Designing a minibinder for a Prosthecobacter DUF7832 protein

The surface covered by the binder has two main parts: a helical face that mixes aromatic, polar and charged side chains, and a tryptophan-rich stretch near the C-terminus. It belongs to a DUF7832 domain-containing protein from Prosthecobacter, and the binder is an 87-residue miniprotein. All structures and outcomes here are computed, and none has been tested by experiment.

Target sequence: MNQPKVYDKAKWHFETVDQHGLPEEHASHHIVFFFRWCIENDFVSEWLRTEWPEDYAAVRDGQLSALDYFEKLDLCLIDDMLTDEGNAFASAYFEYETGRYIDDLLATLKGDLPSEYHIPFNEDTYGRLRQVMDSRYAAWKTGNVASVSKKRKWWQFWK

Starting binder: QLYPKDFSDEAARAMARDFEKLRNMDEEEREDFLKDMNKDAGGNFRPKLNFFKDGSFYLIVDFSNGRVIIYLYKGNKLYLLLDKKKQ

The predicted pose of the binder on its target:
Amino acid sequence: MNQPKVYDKAKWHFETVDQHGLPEEHASHHIVFFFRWCIENDFVSEWLRTEWPEDYAAVRDGQLSALDYFEKLDLCLIDDMLTDEGNAFASAYFEYETGRYIDDLLATLKGDLPSEYHIPFNEDTYGRLRQVMDSRYAAWKTGNVASVSKKRKWWQFWK
Amino acid sequence: QLYPKDFSDEAARAMARDFEKLRNMDEEEREDFLKDMNKDAGGNFRPKLNFFKDGSFYLIVDFSNGRVIIYLYKGNKLYLLLDKKKQ
């Protein structure tokens, strides 16, 4: 039996966000930046499109924000939410231990802020990160491994 | 207090983020995380997690060559408590 791949959950960040004195939804923002990009690139799975078509139509039409859509999907980013192409890219790029996504998020948006959870969540910040994600995806599509190459998991330094 | 000298800055940040997640995981999620580590370990090391009520925890790594590493995660900080090879 195949187990679903869970890329991230907002709840895994709740205590840290609370310790920073931030609203709980800030635990979702780094996930939703990527998930919004997936929605815009047509990577939402056939399953989500057919099981809850009204919600999918609403997020595509702009009547439902990507954050509100993510909340309806139980604050988890899981492989059954994405197409095969979306999962191939997420595994190469978003994967928490080996991908470059968090590095790009921090390099693009963190600046002097105390943490990634403090990054403002708005059209400007998304637009800046989207340009980076578009570039990574374009390079990945052409087989340019150097621009999206996976990092080693940190425990692999133990050999 | 500090990450191992062998870790790049990127590896150290990835470790810290995973420890943050581990603190917030339930038992099944933590077991799955250890299974992934064990799969990659291939018998060369064996990790264990021991949690306290305040959410702090030890990561204890026993290596097949007799090396033992112990980390403590507490107060959003990672402390290297032991990195020794048994005689």

In the starting model, the binder's first helix lies across target W12, T16, Y96 and Y117 and reaches target W154. Its second helix meets target W12 and W155, while its strands gather around target W158. Each design below adds mutations to the best design so far, initially this starting binder.

The first design combines R17Q, D18E and F63H. In the binder's first helix, R17 rests on target Y96 and I102 and forms a salt bridge with target E116, while D18 hydrogen-bonds to target W154 near the like-charged target E97. On a binder strand, F63 touches target W158. The combination is a predicted loss for binding and is dropped. It yields no reliable model of the complex. Losing a charge pair or weakening a hydrophobic contact could each matter, but the three mutations cannot be judged separately.

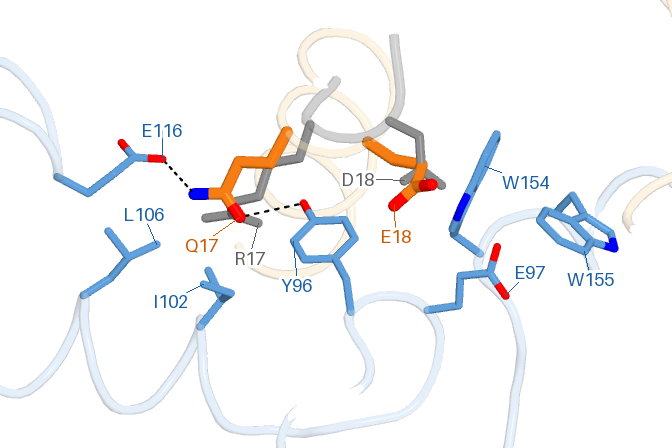
D18E and R17Q near target Y96, E97, E116 and W154, with old side chains in gray, new ones in orange and target residues in blue. Each close-up shows one of several predicted models, with close polar atoms joined by dashes; the discussion ignores those that don't recur across predictions.

K21I changes a first-helix lysine that lies against target W12 and Y96. This mutation is expected to strengthen the complex, and it is carried forward. Isoleucine keeps those contacts and adds target H13. The site probably suits a compact hydrocarbon side chain, which can fit among the rings without bringing a charge into them.

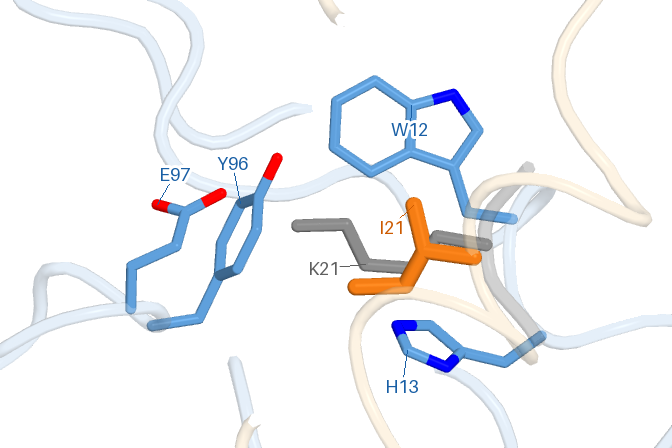
K21I with target W12, H13, Y96 and E97.

E29W replaces a glutamate in the binder's second helix that forms salt bridges with target K9 and K11 and both hydrogen-bonds to and rests on target W12. Predicted binding is severely impaired, and the mutation is discarded. The variant has no dependable placement on the target. Tryptophan is much larger and cannot pair with lysine as a carboxylate does, so either size or lost charge could be responsible.

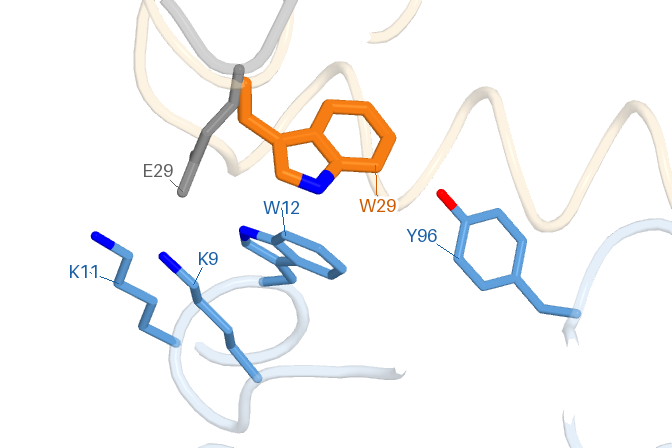
E29W with target K9, K11, W12 and Y96.

L59N alters a strand leucine that only grazes target W154 and W158. The variant is predicted to bind less favorably than the best design so far, so leucine stays. Asparagine makes no lasting contact with the target. So little direct contact is lost that the cause may lie within the binder, where leucine could support the hydrophobic surface that receives the tryptophans.

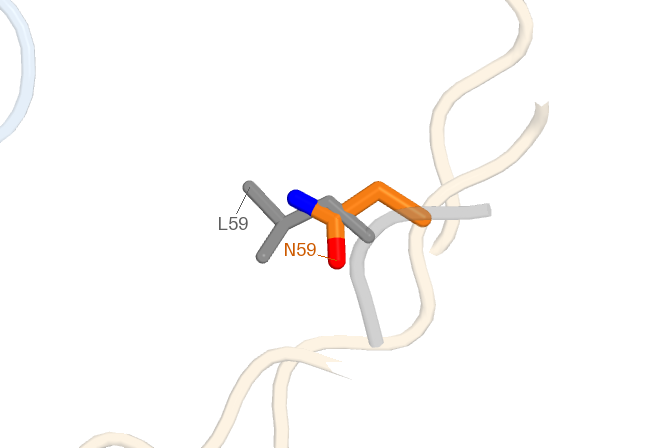
L59N, with no target residue close enough to be drawn.

N24G removes a side chain at the end of the first helix that touches target W12 and hydrogen-bonds to the backbone of target W12 and E15. With N24G in place, the binder is predicted to outperform the best design so far by a wide margin, and the mutation is kept. Glycine only brushes target K11 and W12, while binder R23 gains contact with target E15 and binder M37 with target W154. These contacts do not readily explain so large a gain. Glycine may relieve crowding or allow a backbone turn that seats the binder better.

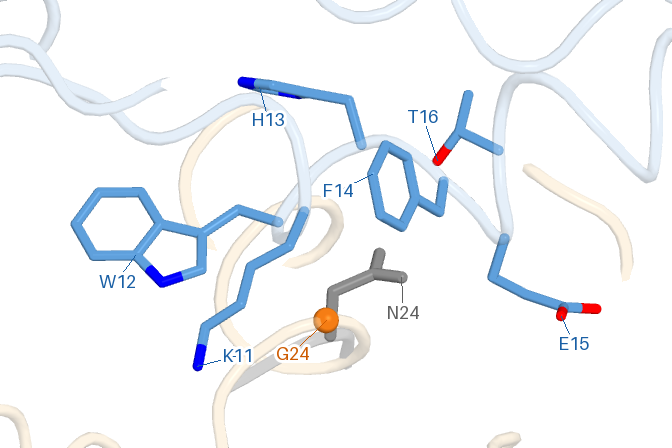
N24G with target K11, W12, H13 and E15.

I69F enlarges a strand residue that lies against target W158. The likely result is no change in binding, and the best design so far stands. Phenylalanine still touches W158, but binder Y71 loses its contact with that ring. The larger side chain seems to redistribute the packing without improving it.

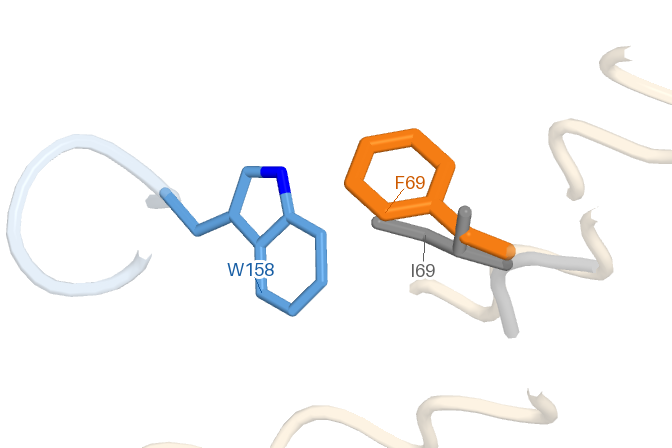
I69F with target W158.

L2V shortens a residue in the binder's N-terminal loop that has no persistent contact with the target. It is predicted to be binding-neutral and is not adopted. Valine also makes no stable contact, which probably explains why the exchange matters so little.

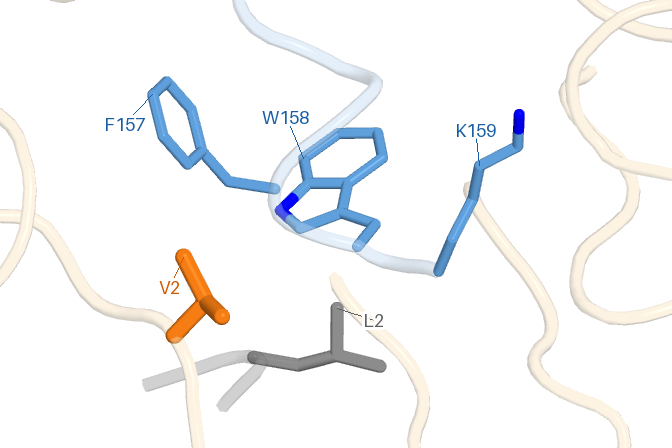
L2V with target F157, W158 and K159.

E29L returns to the binder glutamate, which now pairs with target K9 and still hydrogen-bonds to and rests on target W12. This mutation is expected to weaken the complex greatly, so glutamate remains. No reliable bound arrangement emerges. Leucine is close to glutamate in size, so bulk alone is unlikely to explain the result with tryptophan. Both replacements lack the carboxylate that can form a salt bridge and accept a hydrogen bond.

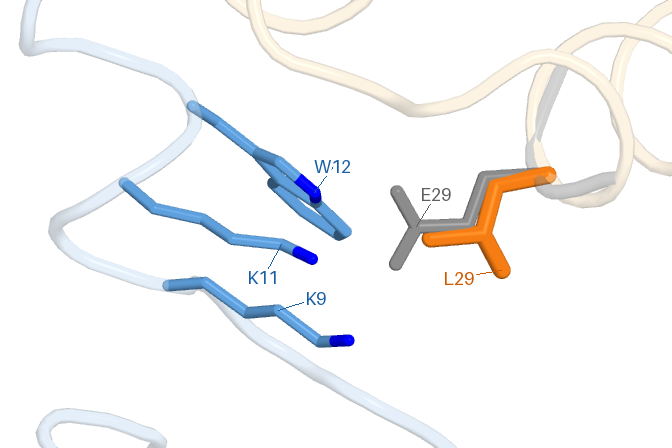
E29L with target K9, K11 and W12.

N76T changes a binder loop residue that touches target T16 and Q19, hydrogen-bonding to the backbone of T16 and, through its own backbone, to Q19. Modelled binding is impaired, and the mutation is set aside. Threonine rests on target H20 and makes neither hydrogen bond. Although polar, it is shorter and branched, and probably cannot reproduce the geometry of the asparagine amide.

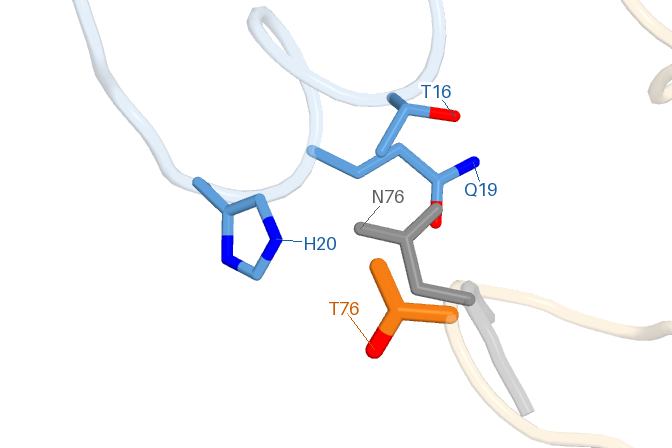
N76T with target T16, Q19 and H20.

The next design combines E20P, R23K and E29S. In the binder's first helix, E20 hydrogen-bonds to target H13 and Y117, and R23 touches target E15 and hydrogen-bonds to target T16 and Q19. Binder E29 engages target K9 and W12. This variant is computed to bind far less favorably than the best design so far, and it is dropped. Its position on the target is uncertain. Losing E29 could be enough, given the earlier replacements, but proline may also distort the helix, and the effect of R23K is unknown.

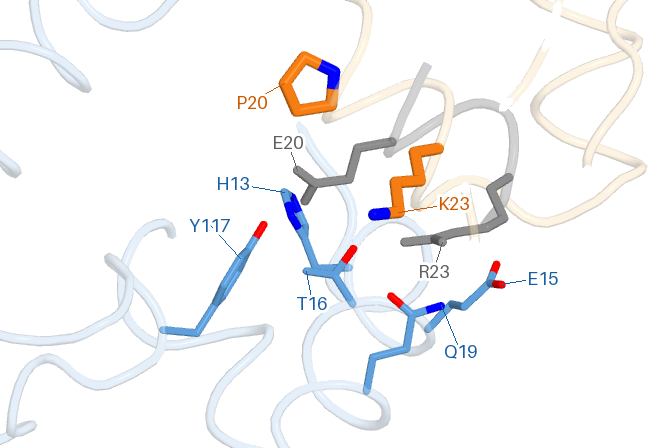
E20P and R23K with target H13, E15, T16, Q19 and Y117.

R13K exchanges a first-helix arginine that forms a salt bridge with target D103. With lysine in place, the binder is predicted to match the best design so far, and arginine is retained. Lysine makes no consistent target contact, but binder R17 switches from target E116 to D103. This rearrangement may compensate, suggesting that the charge pairs here are flexible.

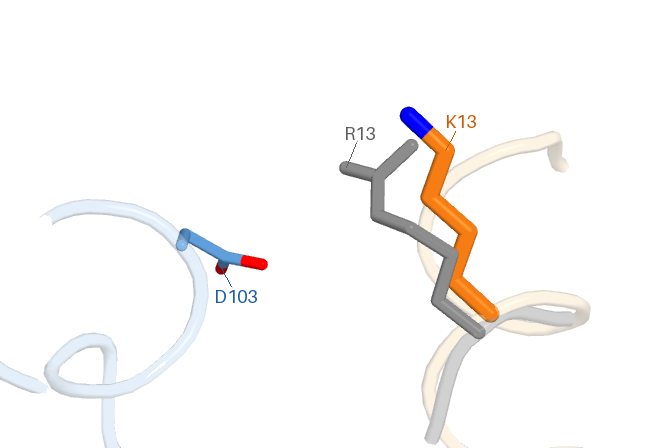
R13K with target D103.

N76A trims the binder asparagine that hydrogen-bonds to target T16 and Q19 down to a methyl side chain. The prediction is weaker binding, so it is not kept. Alanine makes only glancing contact with Q19. Together with the threonine result, this suggests that the loop depends on the reach and hydrogen bonding of asparagine.

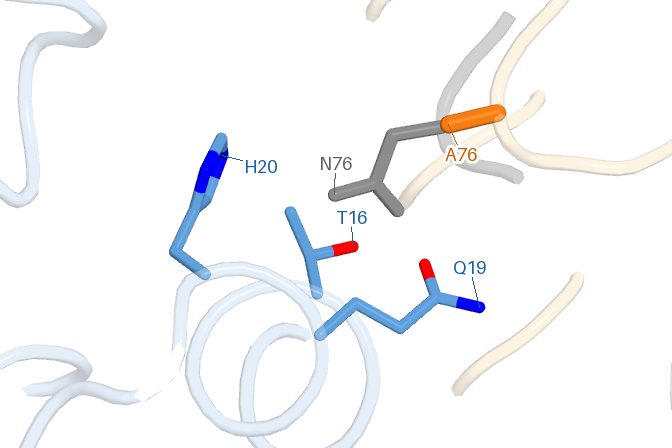
N76A with target T16, Q19 and H20.

D40E lengthens a second-helix aspartate that hydrogen-bonds to target W155 and, through its backbone, to target K159. The change is computed to be binding-neutral and is not carried forward. Glutamate keeps both bonds, rests against target K153 and W155, and forms a salt bridge with K153. The extra contacts may be offset by the cost of ordering a longer side chain.

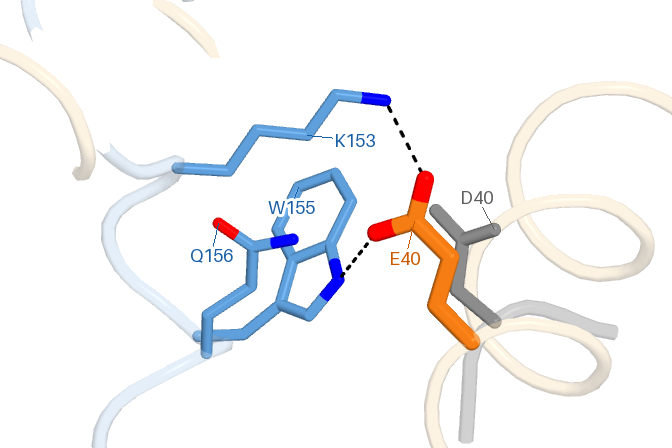
D40E with target K153, W155 and Q156.

E20M tests binder position 20 alone. Besides its hydrogen bonds to target H13 and Y117, the glutamate touches target T16 and sits near the like-charged target E116. The mutation is expected to weaken the complex sharply, and it is discarded. No trustworthy model of the complex results. Methionine offers similar reach but hydrogen-bonds poorly, so the polar contacts appear to be worth more than relief from charge repulsion.

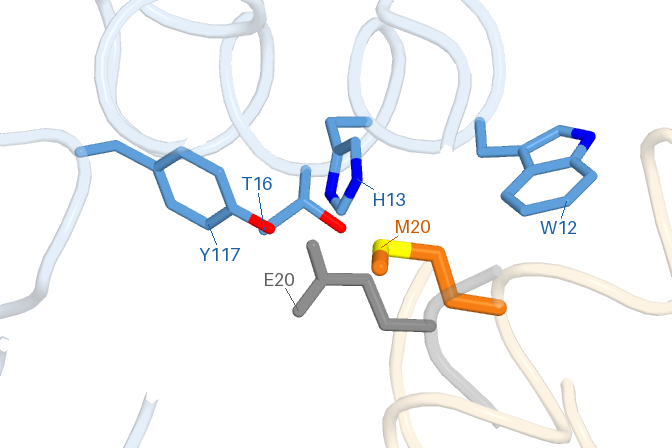
E20M with target W12, H13, T16 and Y117.

F7S, E20K and M25K come together in the next design. Binder F7, in a loop, lies against target W154, F157 and W158; E20 bonds to target H13 and Y117; and M25, in another loop, touches target W12. Predicted binding is impaired, and none of the three is kept. S7 loses the aromatic contacts, while K25 still touches W12. K20 hydrogen-bonds to target Y96 and Y117 and pairs with target E116, displacing binder R17 as its partner. Lysine's polar contacts may explain why this design fares less badly than E20M. The loss of F7 is a plausible cost, although it is not isolated.

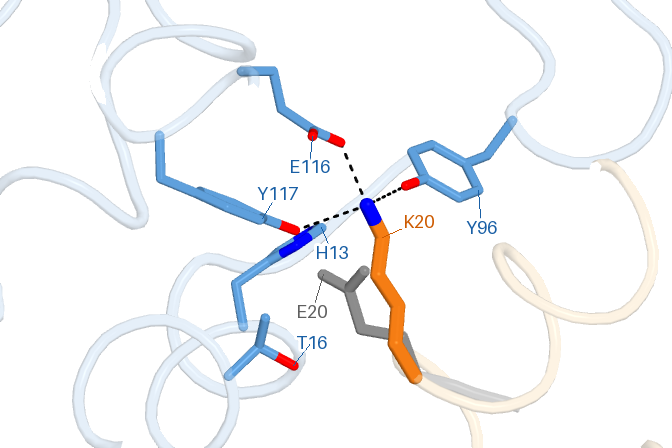
E20K with target H13, T16, Y96, E116 and Y117.

Another design combines D18M, A41L and G55K. Binder D18 hydrogen-bonds to target W154 and touches target Y96 and the like-charged E97. Neither A41, in the second helix, nor G55, on a strand, makes lasting target contact. The variant is predicted to bind more favorably than the best design so far, and all three mutations are carried forward. M18 lies against target W154, L41 reaches target W155, W158 and K159, and K55 touches target E15. Binder R67 and Y71 also gain hydrogen bonds to target W158. Reduced repulsion, fuller tryptophan packing and a lysine beside a glutamate could all contribute, so no single mutation can take the credit.

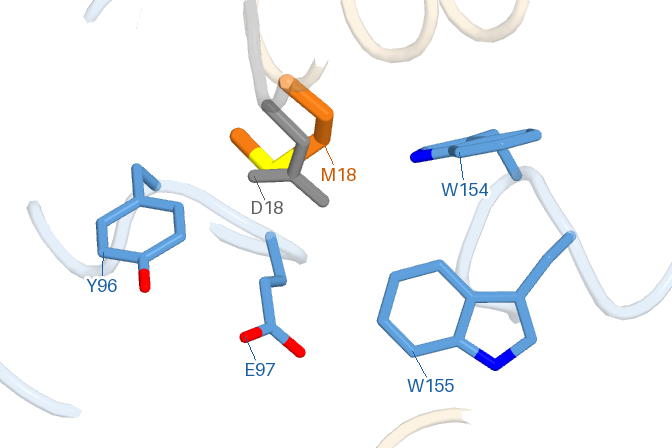
D18M with target Y96, E97, W154 and W155.

D6Y, I21R and N76L are then made together. Binder D6, in a loop, just grazes target F157; I21 sits among target W12, H13 and Y96; and N76 hydrogen-bonds to target T16, Q19 and H20. With these mutations, the binder is predicted to fall far short of the best design so far, and they are dropped. Neither Y6 nor L76 holds a target contact. R21 still touches the rings, and adds a salt bridge to target D8 and a hydrogen bond to the backbone of target Y7. Restoring a charge at position 21 and removing the amide at 76 both run against earlier results, though their shares of the loss are unknown.

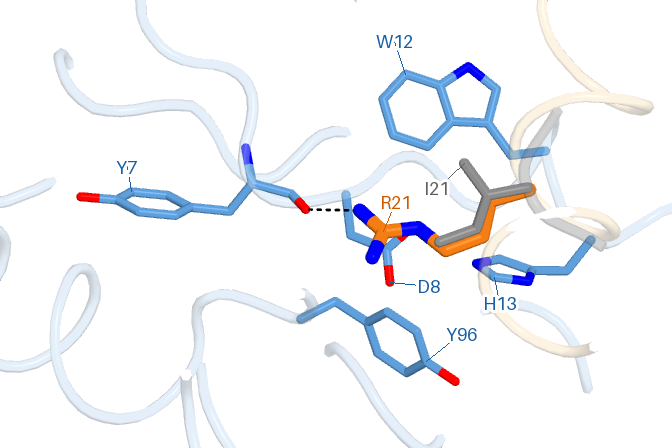
I21R with target Y7, D8, W12, H13 and Y96.

A14S adds a hydroxyl to a first-helix alanine that touches target W154. The likely outcome is no change in binding, so alanine stays. Serine keeps the contact and hydrogen-bonds to target K150. That bond may do little more than replace one with water.

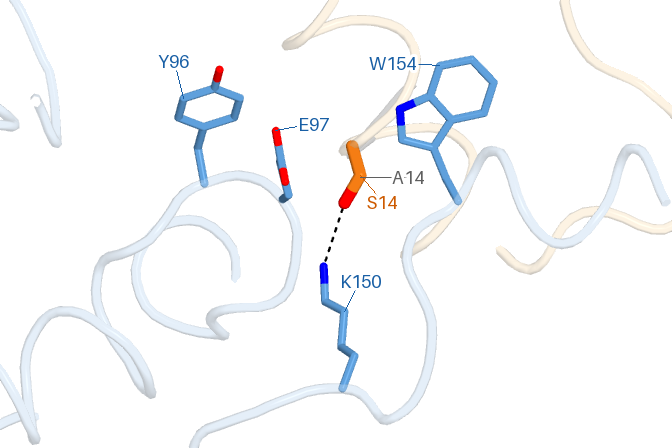
A14S with target Y96, E97, K150 and W154.

The best design overall carries K21I, N24G, D18M, A41L and G55K. It is predicted to bind far better than the starting binder, and its interface is modelled with confidence.

Final binder: QLYPKDFSDEAARAMARMFEILRGMDEEEREDFLKDMNKDLGGNFRPKLNFFKDKSFYLIVDFSNGRVIIYLYKGNKLYLLLDKKKQ

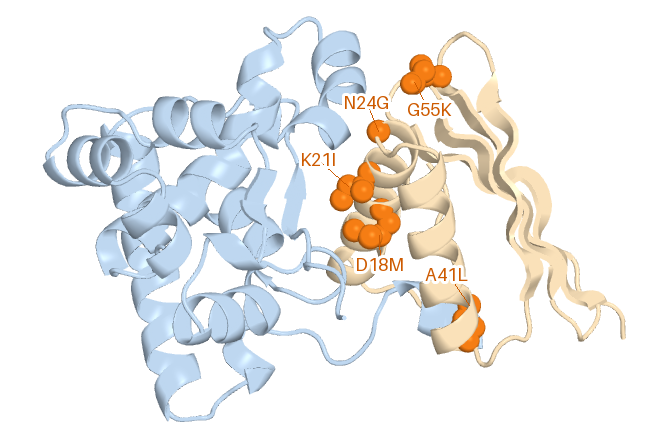
The final complex, with the target in pale blue, the binder in pale orange and side chains that differ from the start as orange spheres.

On the target's helical face, the predictions favor a precise mixture of polar and nonpolar groups. Binder E29 supplies a carboxylate for target K9 and W12, E20 hydrogen-bonds to target H13 and Y117, and N76 places an amide beside target T16, Q19 and H20. Nonpolar replacements are best avoided at all three, as is threonine at 76. Binder position 21 is predicted to do better with isoleucine than lysine among target W12, H13 and Y96, and position 24 much better with glycine than asparagine.

Around target W154, W155, F157 and W158, the predictions favor a broad hydrophobic surface. In the final model this includes binder F7, M18, M37, L41, F63 and I69, although most were not tested singly. Binder L59 is worth keeping despite its slight direct contact. Extra bulk at 69, an added salt bridge at 40 and an added hydrogen bond at 14 bring no predicted gain, so a new contact is not enough reason to keep a mutation.